# Mutating an antibody Fv against a Chloroflexota N-acetyltransferase

The target is an N-acetyltransferase from a Chloroflexota bacterium.

Target sequence (residues carry no prefix): MNDTPGEGPRIVDAPDAGRYEARLDGQLVGFSEYRLRQDRIIFVHTVVLPEFEGRGFGSRLAAGALDDARARGLSVVPRCPFIAAYIRGHPAYADLVSGSAGEGPAQPAVD

Starting Fv (heavy chain H: and light chain L:, each numbered sequentially): VH: QVQLVQSGAEVKKTGSSVKVSCKASGYNIDYLWIHWVRQAPGQALEWMGHFIPSLNTTKYNDKFKGRVTLTVDRSMSTAYMELSSLRSEDTAMYYCKTGMRRRDYWGQGTMVTVSS VL: DIVMTQSPDSLAVSLGERATINCKSSQSVYDDDDEVNELTWYQQKPGQPPKLLIYWASKRASGVPDRFSGSGSGTDFTLTISSLQAEDVAVYYCQNTGDDQQTFGQGTKVEIK

The predicted pose of the binder on its target:
């Protein structure tokens, strides 16, 4: 039995490197590269390092990055296929996508 | 709801400096891109620059070449624009504004009058 | 720097008629990284700060009526008011909102004929 408890990686912005980083106990496990504009963030490339693949860390990275973009009031332009796929599977983030694709999906009539 | 409230009108002599404040409320200032825009009477809008508090970075309109300094005091939730070496053509209404997506918010404006 | 030139300088339009304002930039405002045109339209009424109408050339800002639309790409852009209302009397500005120098056009005054 592997009894190695962990909180999962911390997701932090590394603006000097132009990326969000996922770090587990200080070790880099993945990153999502971006280009910043005044009203939007363009995600261009996402990597989970090979030794950490298959552990859900890419999803944690995407969620952390998208949560931070929302908090900063940025629209998301998902040129990165991983981030684009994550948004498709998590409709709560669809309203962030307003680059050339328009505003987020129509709010359900329940509003 | 974001509100931007600017300091009051200023009358200044040529060669002096002016510092206009812009207090943000209703939102964490670290999430706002703060732009400064001025408008001389009867003239077009002119972008002066922006400050990004979360990144502690600035960009300035090259036209002003070192005469403009943009800062933010996070503890006061207040952005500042300082314009030095004032000239009569700097007489204008000075606005702060956000750069948020799909909606922006403008301060009420600060009239700065520069005379000899 | 990018020069933004609007035409016409002023425009008189009858209520309910179409108003068309053109904006030309001296260089492309197209951002290759995300295929966005960094072109913004503002409305300004006397004694008020400008109001955001259109961003990224064609997207209406929150609360902007459907009669306002933006079009164009690269260097040539158009703001259209499909059916002018009395409250649309204002000066309209285009702006390059790219990641460097963010110049405004000289403005277009729209009046009721």
């Amino acid at each position: 039995m592997n009894d190695t408890p962990g909180e999962g990686p911390r997701i932090v912005d590394a603006p000097d490197a132009g990326r969000y980083e996922a770090r587990l106990d200080g070790q880099l496990v993945g990153f999502s590269e971006y280009r910043l504009r005044q009203d939007r963030i363009i995600f261009v490339h996402t990597v989970v390092l090979p030794e950490f693949e298959g552990r859900g860390f890419g999803s944690r990275l995407a969620a952390g990055a998208l949560d931070d973009a929302r908090a900063r009031g940025l629209s998301v332009v998902p040129r990165c296929p991983f981030i684009a796929a994550y948004i498709r599977g998590h409709p709560a983030y669809a309203d962030l996508v307003s680059g050339s694709a328009g505003e987020g999906p129509a709010q359900p009539a329940v509003d | 709801q974001v509100q931007l409230v600017q300091s009051g009108a200023e009358v200044k002599k040529t060669g002096s400096s002016v510092k206009v404040s812009c207090k943000a409320s209703g939102y964490n200032i670290d999430y706002l891109w703060i732009h400064w825009v001025r408008q001389a009477p009867g003239q077009a809008l002119e972008w002066m620059g922006h400050f990004i508090p979360s990144l502690n970075t600035t960009k300035y309109n090259d036209k002003f070449k070192g005469r403009v300094t943009l800062t933010v005091d996070r503890s006061m939730s207040t952005a500042y624009m300082e314009l030095s070496s004032l000239r009569s053509e700097d007489t204008a209404m000075y606005y702060c504004k956000t750069g948020m997506r799909r909606r922006d918010y403008w301060g009420q404006g600060t009239m700065v009058t520069v005379s000899s | 720097d990018i020069v933004m030139t609007q035409s016409p300088d002023s425009l008189a339009v009858s209520l309910g008629e179409r108003a068309t304002i053109n904006c030309k930039s001296s260089q492309s405002v197209y951002d290759d990284d995300d295929e966005v045109n960094e072109l913004t339209w503002y409305q300004q009424k006397p004694g008020q700060p400008p109001k955001l109408l259109i961003y990224w050339a064609s997207k209406r800002a929150s609360g902007v009526p459907d009669r306002f639309s933006g079009s164009g790409s690269g260097t040539d852009f158009t703001l259209t008011i499909s059916s002018l209302q009395a409250e649309d009397v204002a000066v309209y500005y285009c702006q390059n909102t790219g990641d460097d120098q963010q110049t405004f056009g000289q403005g277009t005054k729209v009046e009721i004929k």

All structures and binding effects here are computed predictions, not measurements.

## Variant 1: W to R at H:33, Y to F at L:55

What happens when one aromatic becomes a cation and another loses its hydroxyl?

Result: Computed binding goes down sharply from the starting design, our first template. There, H:W33 rests against L36, R37 and Q38, while framework residue L:Y55 only grazes E103. Placing arginine beside R37 is the likelier culprit, though the mutations are not separated.

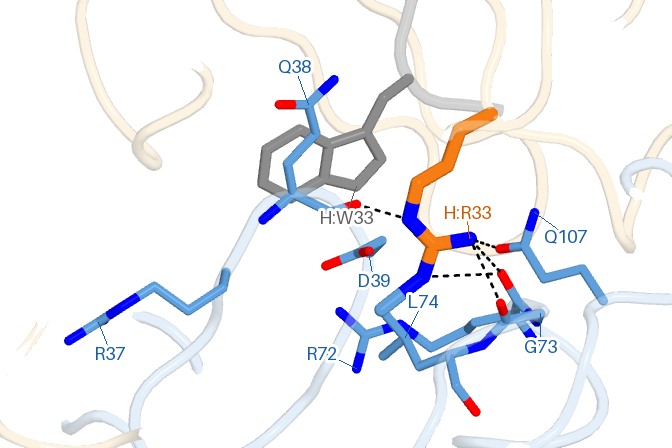
W to R at H:33 near R37, Q38 and D39, with the old side chain gray, the new one orange and target residues blue. Each close-up shows one of several predicted models, with close polar atoms joined by dashes; only those that persist from model to model count as bonds in the text.

## Variant 2: Y to R at H:31, D to G at L:31

How does the target respond to a binder with an extra base and one acid fewer?

Result: This variant is far less likely to bind, by the model. In the template, H:Y31 lies against A71 and R72, and L:D31 forms salt bridges with R37 and R40. More positive charge near these arginines plausibly hurts, but no reliable structure emerges to check.

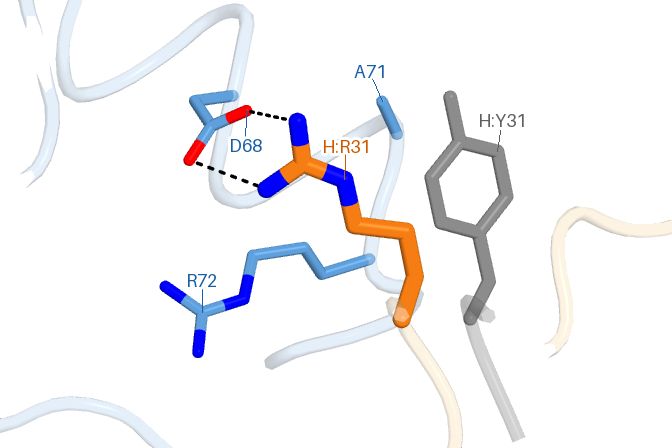
Y to R at H:31, with D68, A71 and R72.

## Variant 3: R to F at H:101, D to E at L:34

Can a ring replace arginine while an acid grows longer?

Result: The pair is expected to hurt badly. H:R101 contacts S75 and hydrogen-bonds to the backbone of D95 and L96, bonds a phenylalanine side chain cannot make. L:D34 sits against R40, I42 and V77, pairing its charge with R40. The new arrangement is uncertain, and either mutation could be responsible.

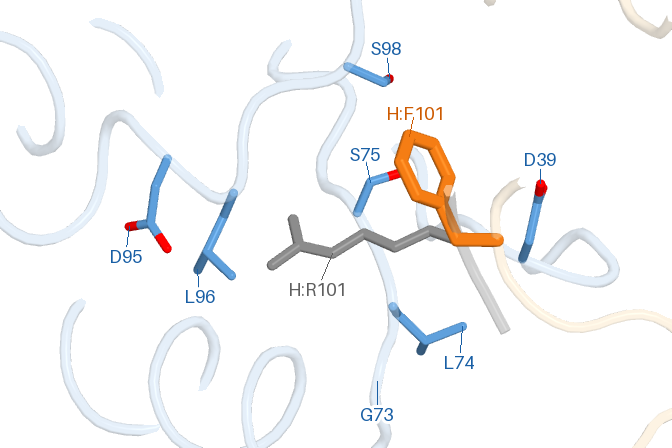
R to F at H:101, with S75, D95 and L96.

## Variant 4: Y to K at H:31, W to F at H:33

What if two CDR-H1 aromatics change together?

Result: Computed binding drops steeply. The original rings cover A71 and R72 and the stretch from L36 to Q38. A flexible lysine and a smaller ring may cover them poorly, although the model cannot place this variant with confidence.

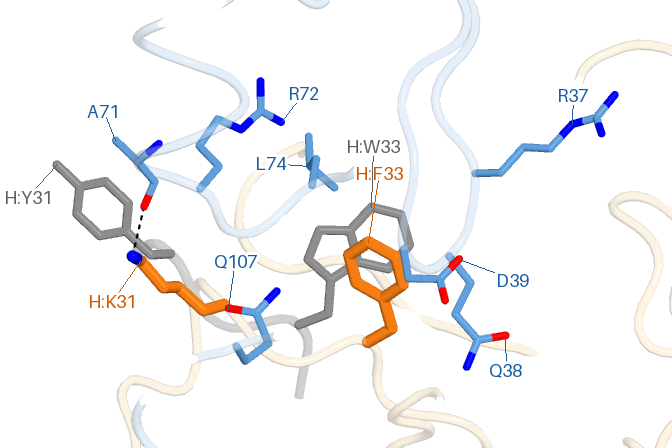
Y to K at H:31 and W to F at H:33, with R37, Q38, A71 and R72.

## Variant 5: W to F at H:33

What does the smaller ring do alone?

Result: It is expected to hurt, though less than the preceding pair, suggesting that lysine added its own cost. No dependable pose is available, but the surface formed by L36, R37 and Q38 seems to favor tryptophan's broader ring.

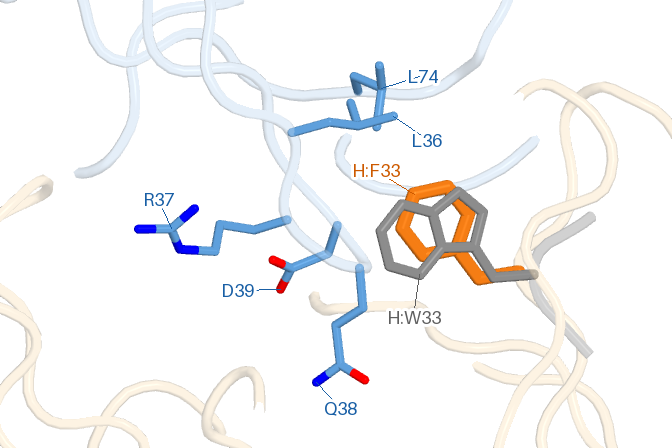
W to F at H:33, with L36, R37 and Q38.

## Variant 6: D to M at L:34

Does a hydrophobic side chain suit the spot beside I42 and V77?

Result: By the model, binding becomes much less likely. Methionine cannot keep aspartate's salt bridge to R40, and it is longer. With its placement unresolved, lost polarity and crowding both remain possible explanations.

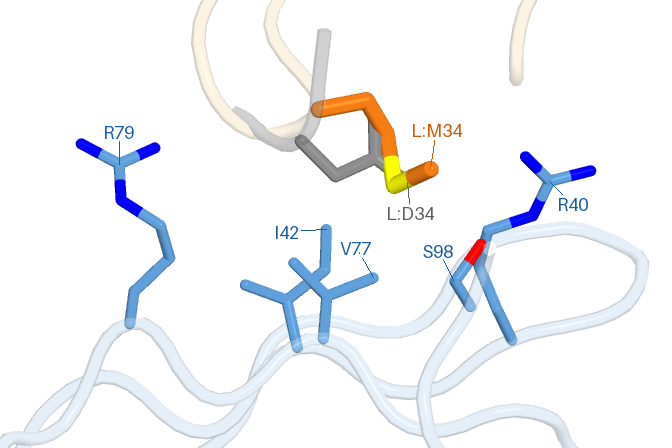
D to M at L:34, with R40, I42 and V77.

## Variant 7: Y to I at H:31, D to Q at L:33

Suppose a ring becomes a branched chain and an acid becomes an amide: what follows?

Result: Computed binding goes down. L:D33 forms salt bridges with R35 and R37, which neutral glutamine cannot, and isoleucine may fit A71 and R72 less well than H:Y31. No trustworthy structure shows which loss matters.

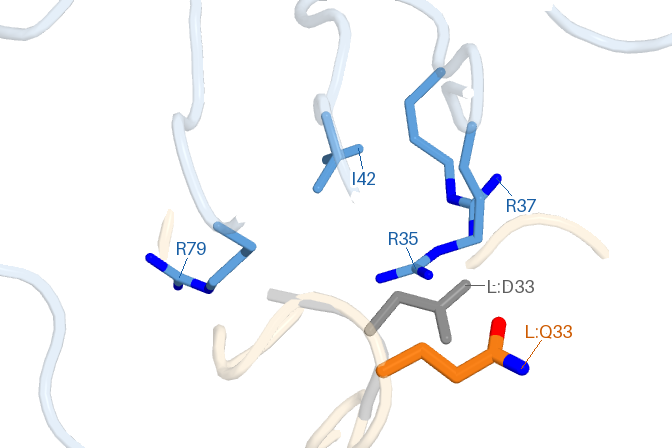
D to Q at L:33, with R35, R37 and R79.

## Variant 8: R to S at H:102

How much does this CDR-H3 arginine contribute?

Result: Computed binding is essentially unchanged, so the template stays. H:R102 has a salt bridge with E103, whereas serine makes no lasting contact. That pairing with a target loop is apparently dispensable.

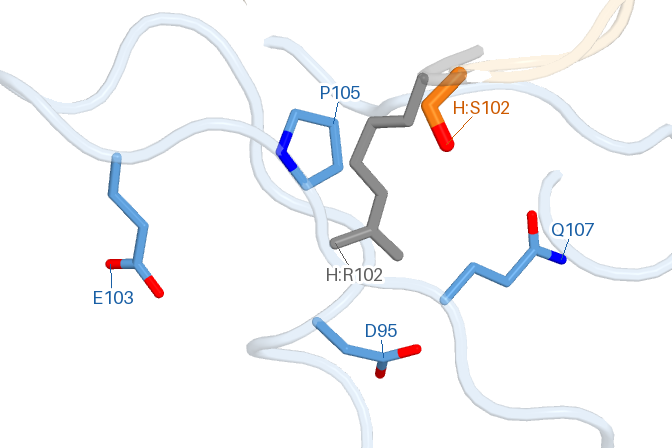
R to S at H:102, with D95, E103 and P105.

## Variant 9: D to Y at L:31

What comes of exchanging this CDR-L1 acid for a ring?

Result: The variant is about as likely to bind, by the model, and is not kept. The salt bridges to R37 and R40 disappear, and tyrosine finds no stable partner. The binder shifts, however, and L:D32 gains a backbone hydrogen bond to R79, which may compensate.

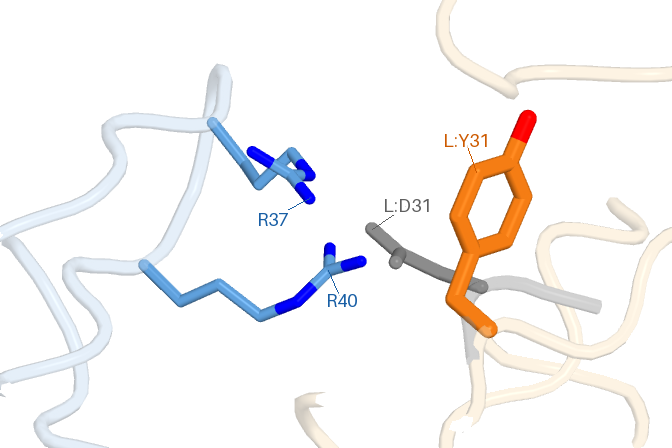
D to Y at L:31, with R37 and R40.

## Variant 10: D to S at L:34

How does a small, neutral hydroxyl compare with the acid?

Result: Computed binding goes up greatly, and this becomes the template. Serine still nestles against R40, I42 and V77, with a hydrogen bond to R40 replacing the salt bridge. The binder repositions, L:D32 gains a backbone hydrogen bond to R79, and L:E38 no longer lies close to the like-charged D39. Given methionine's result, this partly hydrophobic site probably favors something small and polar that avoids burying a charge.

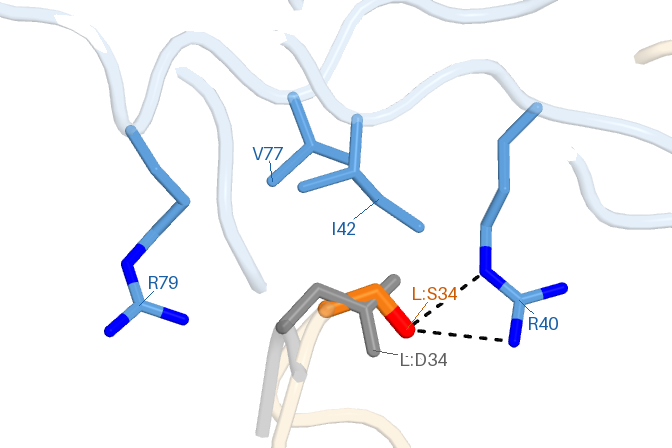
D to S at L:34, with R40, I42, V77 and R79.

## Variant 11: K to Q at L:59

Does removing a positive charge from CDR-L2 matter?

Result: It is expected to make little difference and is not adopted. Lysine merely brushes G99 and glutamine has no persistent contact, consistent with a peripheral position.

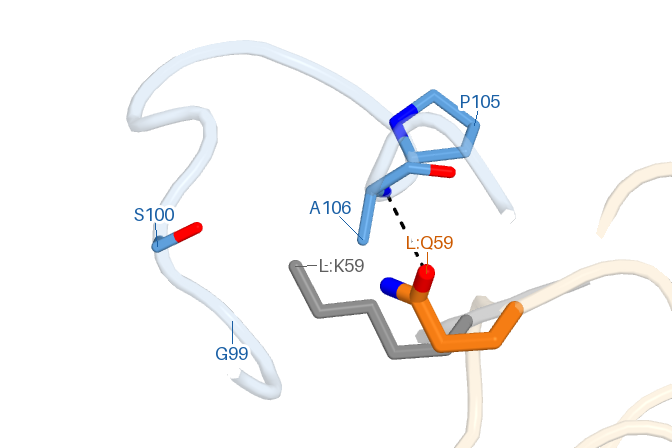
K to Q at L:59, with G99 and S100.

## Variant 12: S to H at L:62

What about a larger residue further along that loop?

Result: Computed binding holds level, and the template stands. Neither residue engages the target steadily. As the binder shifts, H:Y27 gains a hydrogen bond to the R72 backbone and H:R101 loses a salt bridge it makes with D95 in the template, changes that may cancel.

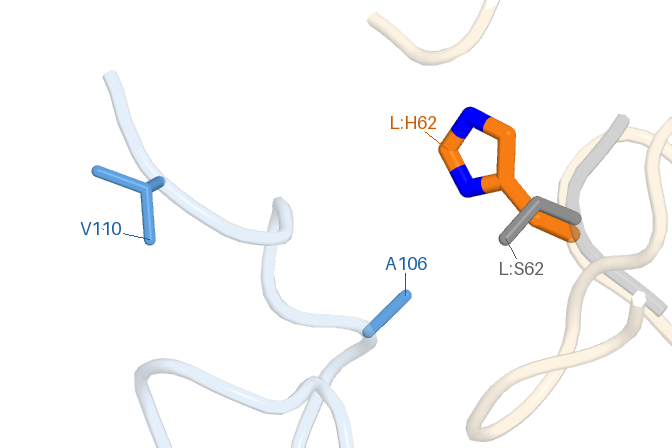
S to H at L:62, with A106 and V110.

## Variant 13: Y to E at H:27, D to T at L:31

What if the heavy chain gains an acid while the light chain loses one?

Result: The model makes binding far less likely. H:Y27 leans on R72 and hydrogen-bonds to the backbone of A71 and G73, and glutamate keeps none of this. L:T31 only skims R40, without the salt bridges to R37 and R40. In the altered pose, H:R101 loses its contacts with S75 and D95, and L:D33 its packing against R35. Since L:D31 was replaceable earlier, suspicion falls on H:27, but that test used another substitution and template.

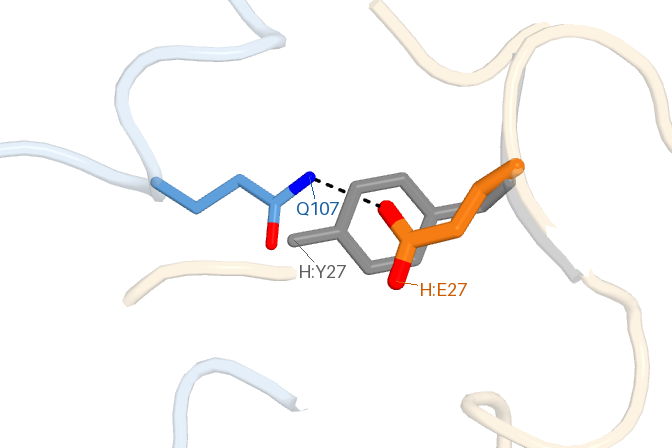
Y to E at H:27, with Q107 and the old binder overlaid on the new pose.

## Variant 14: R to N at H:102, E to D at L:38

Where does a neutral amide plus a shorter acid lead?

Result: The pair is expected to help, and both mutations join the template. H:R102 has no steady contact by this stage, nor does asparagine. L:D38 preserves the salt bridge to R40, and L:Q102 gains a hydrogen bond to Q38. That bond may contribute, but neither mutation can be credited alone.

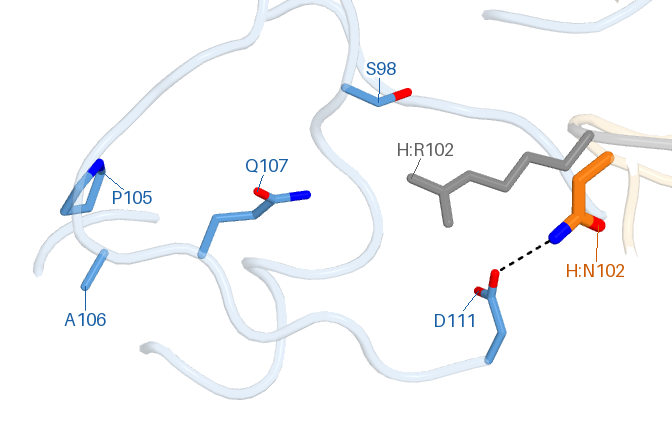
R to N at H:102, with S98, P105 and Q107.

## Variant 15: S to L at H:54, Q to L at L:102

How do leucines fare in place of two polar residues?

Result: Computed binding stays about the same, and neither is retained. H:L54 settles against P15, which serine hardly reaches, while L:L102 gives up the hydrogen bond to Q38. The binder also moves, costing H:Y27 its bonds to A71 and G73, and H:Y31 its contact with A71. The new packing may offset these losses.

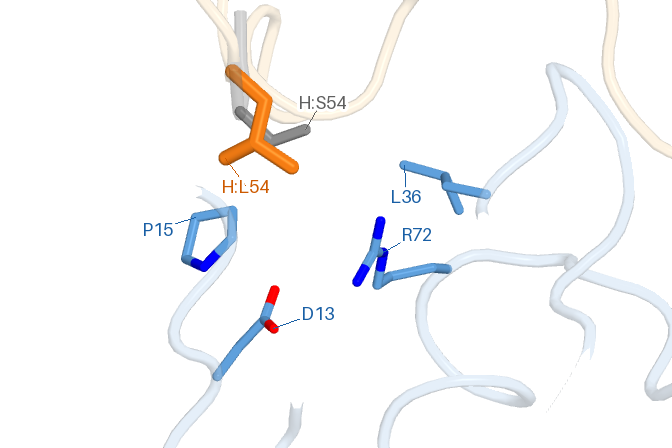
S to L at H:54, with D13, P15 and L36.

## Variant 16: D to A at H:30, V to I at L:36

What is the effect of trimming away an acid and enlarging a valine?

Result: Binding is more likely, by the model, and both mutations carry forward. L:V36 is only just within reach of R40 and G99, whereas isoleucine sits against R40. Neither residue at H:30 holds a target contact. Fuller packing is the visible explanation, though alanine could also contribute.

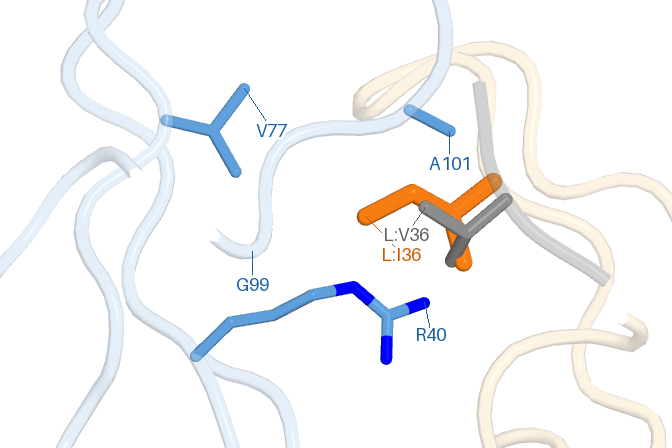
V to I at L:36, with R40, V77 and G99.

## Variant 17: S to H at L:34

Can another hydrogen-bonding residue stand in for serine?

Result: Histidine is expected to hurt severely, so serine stays. L:S34 fits against R40, I42 and V77 and hydrogen-bonds to R40. Histidine yields no convincing pose, but crowding would also fit the results for methionine and, less directly, glutamate.

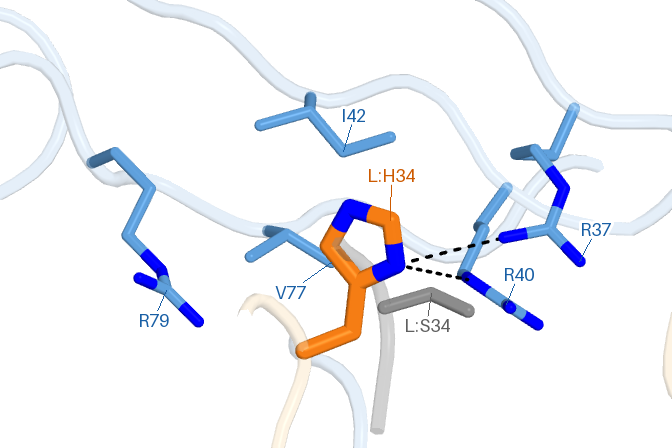
S to H at L:34, with R40, I42 and V77.

## The resulting design

Variant 16 is the best overall, with computed binding far above the start. It carries D to A at H:30, R to N at H:102, D to S at L:34, V to I at L:36 and E to D at L:38.

Final sequence: VH: QVQLVQSGAEVKKTGSSVKVSCKASGYNIAYLWIHWVRQAPGQALEWMGHFIPSLNTTKYNDKFKGRVTLTVDRSMSTAYMELSSLRSEDTAMYYCKTGMRNRDYWGQGTMVTVSS VL: DIVMTQSPDSLAVSLGERATINCKSSQSVYDDDSEINDLTWYQQKPGQPPKLLIYWASKRASGVPDRFSGSGSGTDFTLTISSLQAEDVAVYYCQNTGDDQQTFGQGTKVEIK

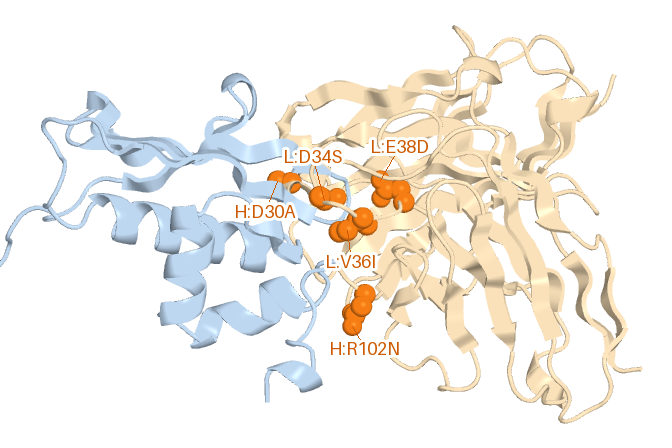
The final complex, with the target pale blue, the binder pale orange and the mutated side chains as orange spheres.

## What does this target want from a binder?

The predictions favor an acidic CDR-L1 facing the target's arginines: L:D31, L:D33 and L:D38 serve the cluster of R35, R37 and R40, and L:E35 pairs with R79. At L:34, however, they strongly prefer a small, neutral serine. Around R40, L:I36 and L:W56 supply packing, and the tryptophan also hydrogen-bonds to D39.

On the heavy chain they favor tryptophan at H:33, against L36, R37 and Q38. Paired mutations suggest, less firmly, keeping tyrosines at H:27 and H:31 near A71, and arginine at H:101, which ends up along G73, L74 and S75. Positions H:102, L:59 and L:62 appear tolerant, and even L:31 accepts tyrosine in the starting design.

The predictions argue against bulk at L:34, a smaller ring at H:33 and, more tentatively, positive charges at H:31 or H:33 beside the target's arginines.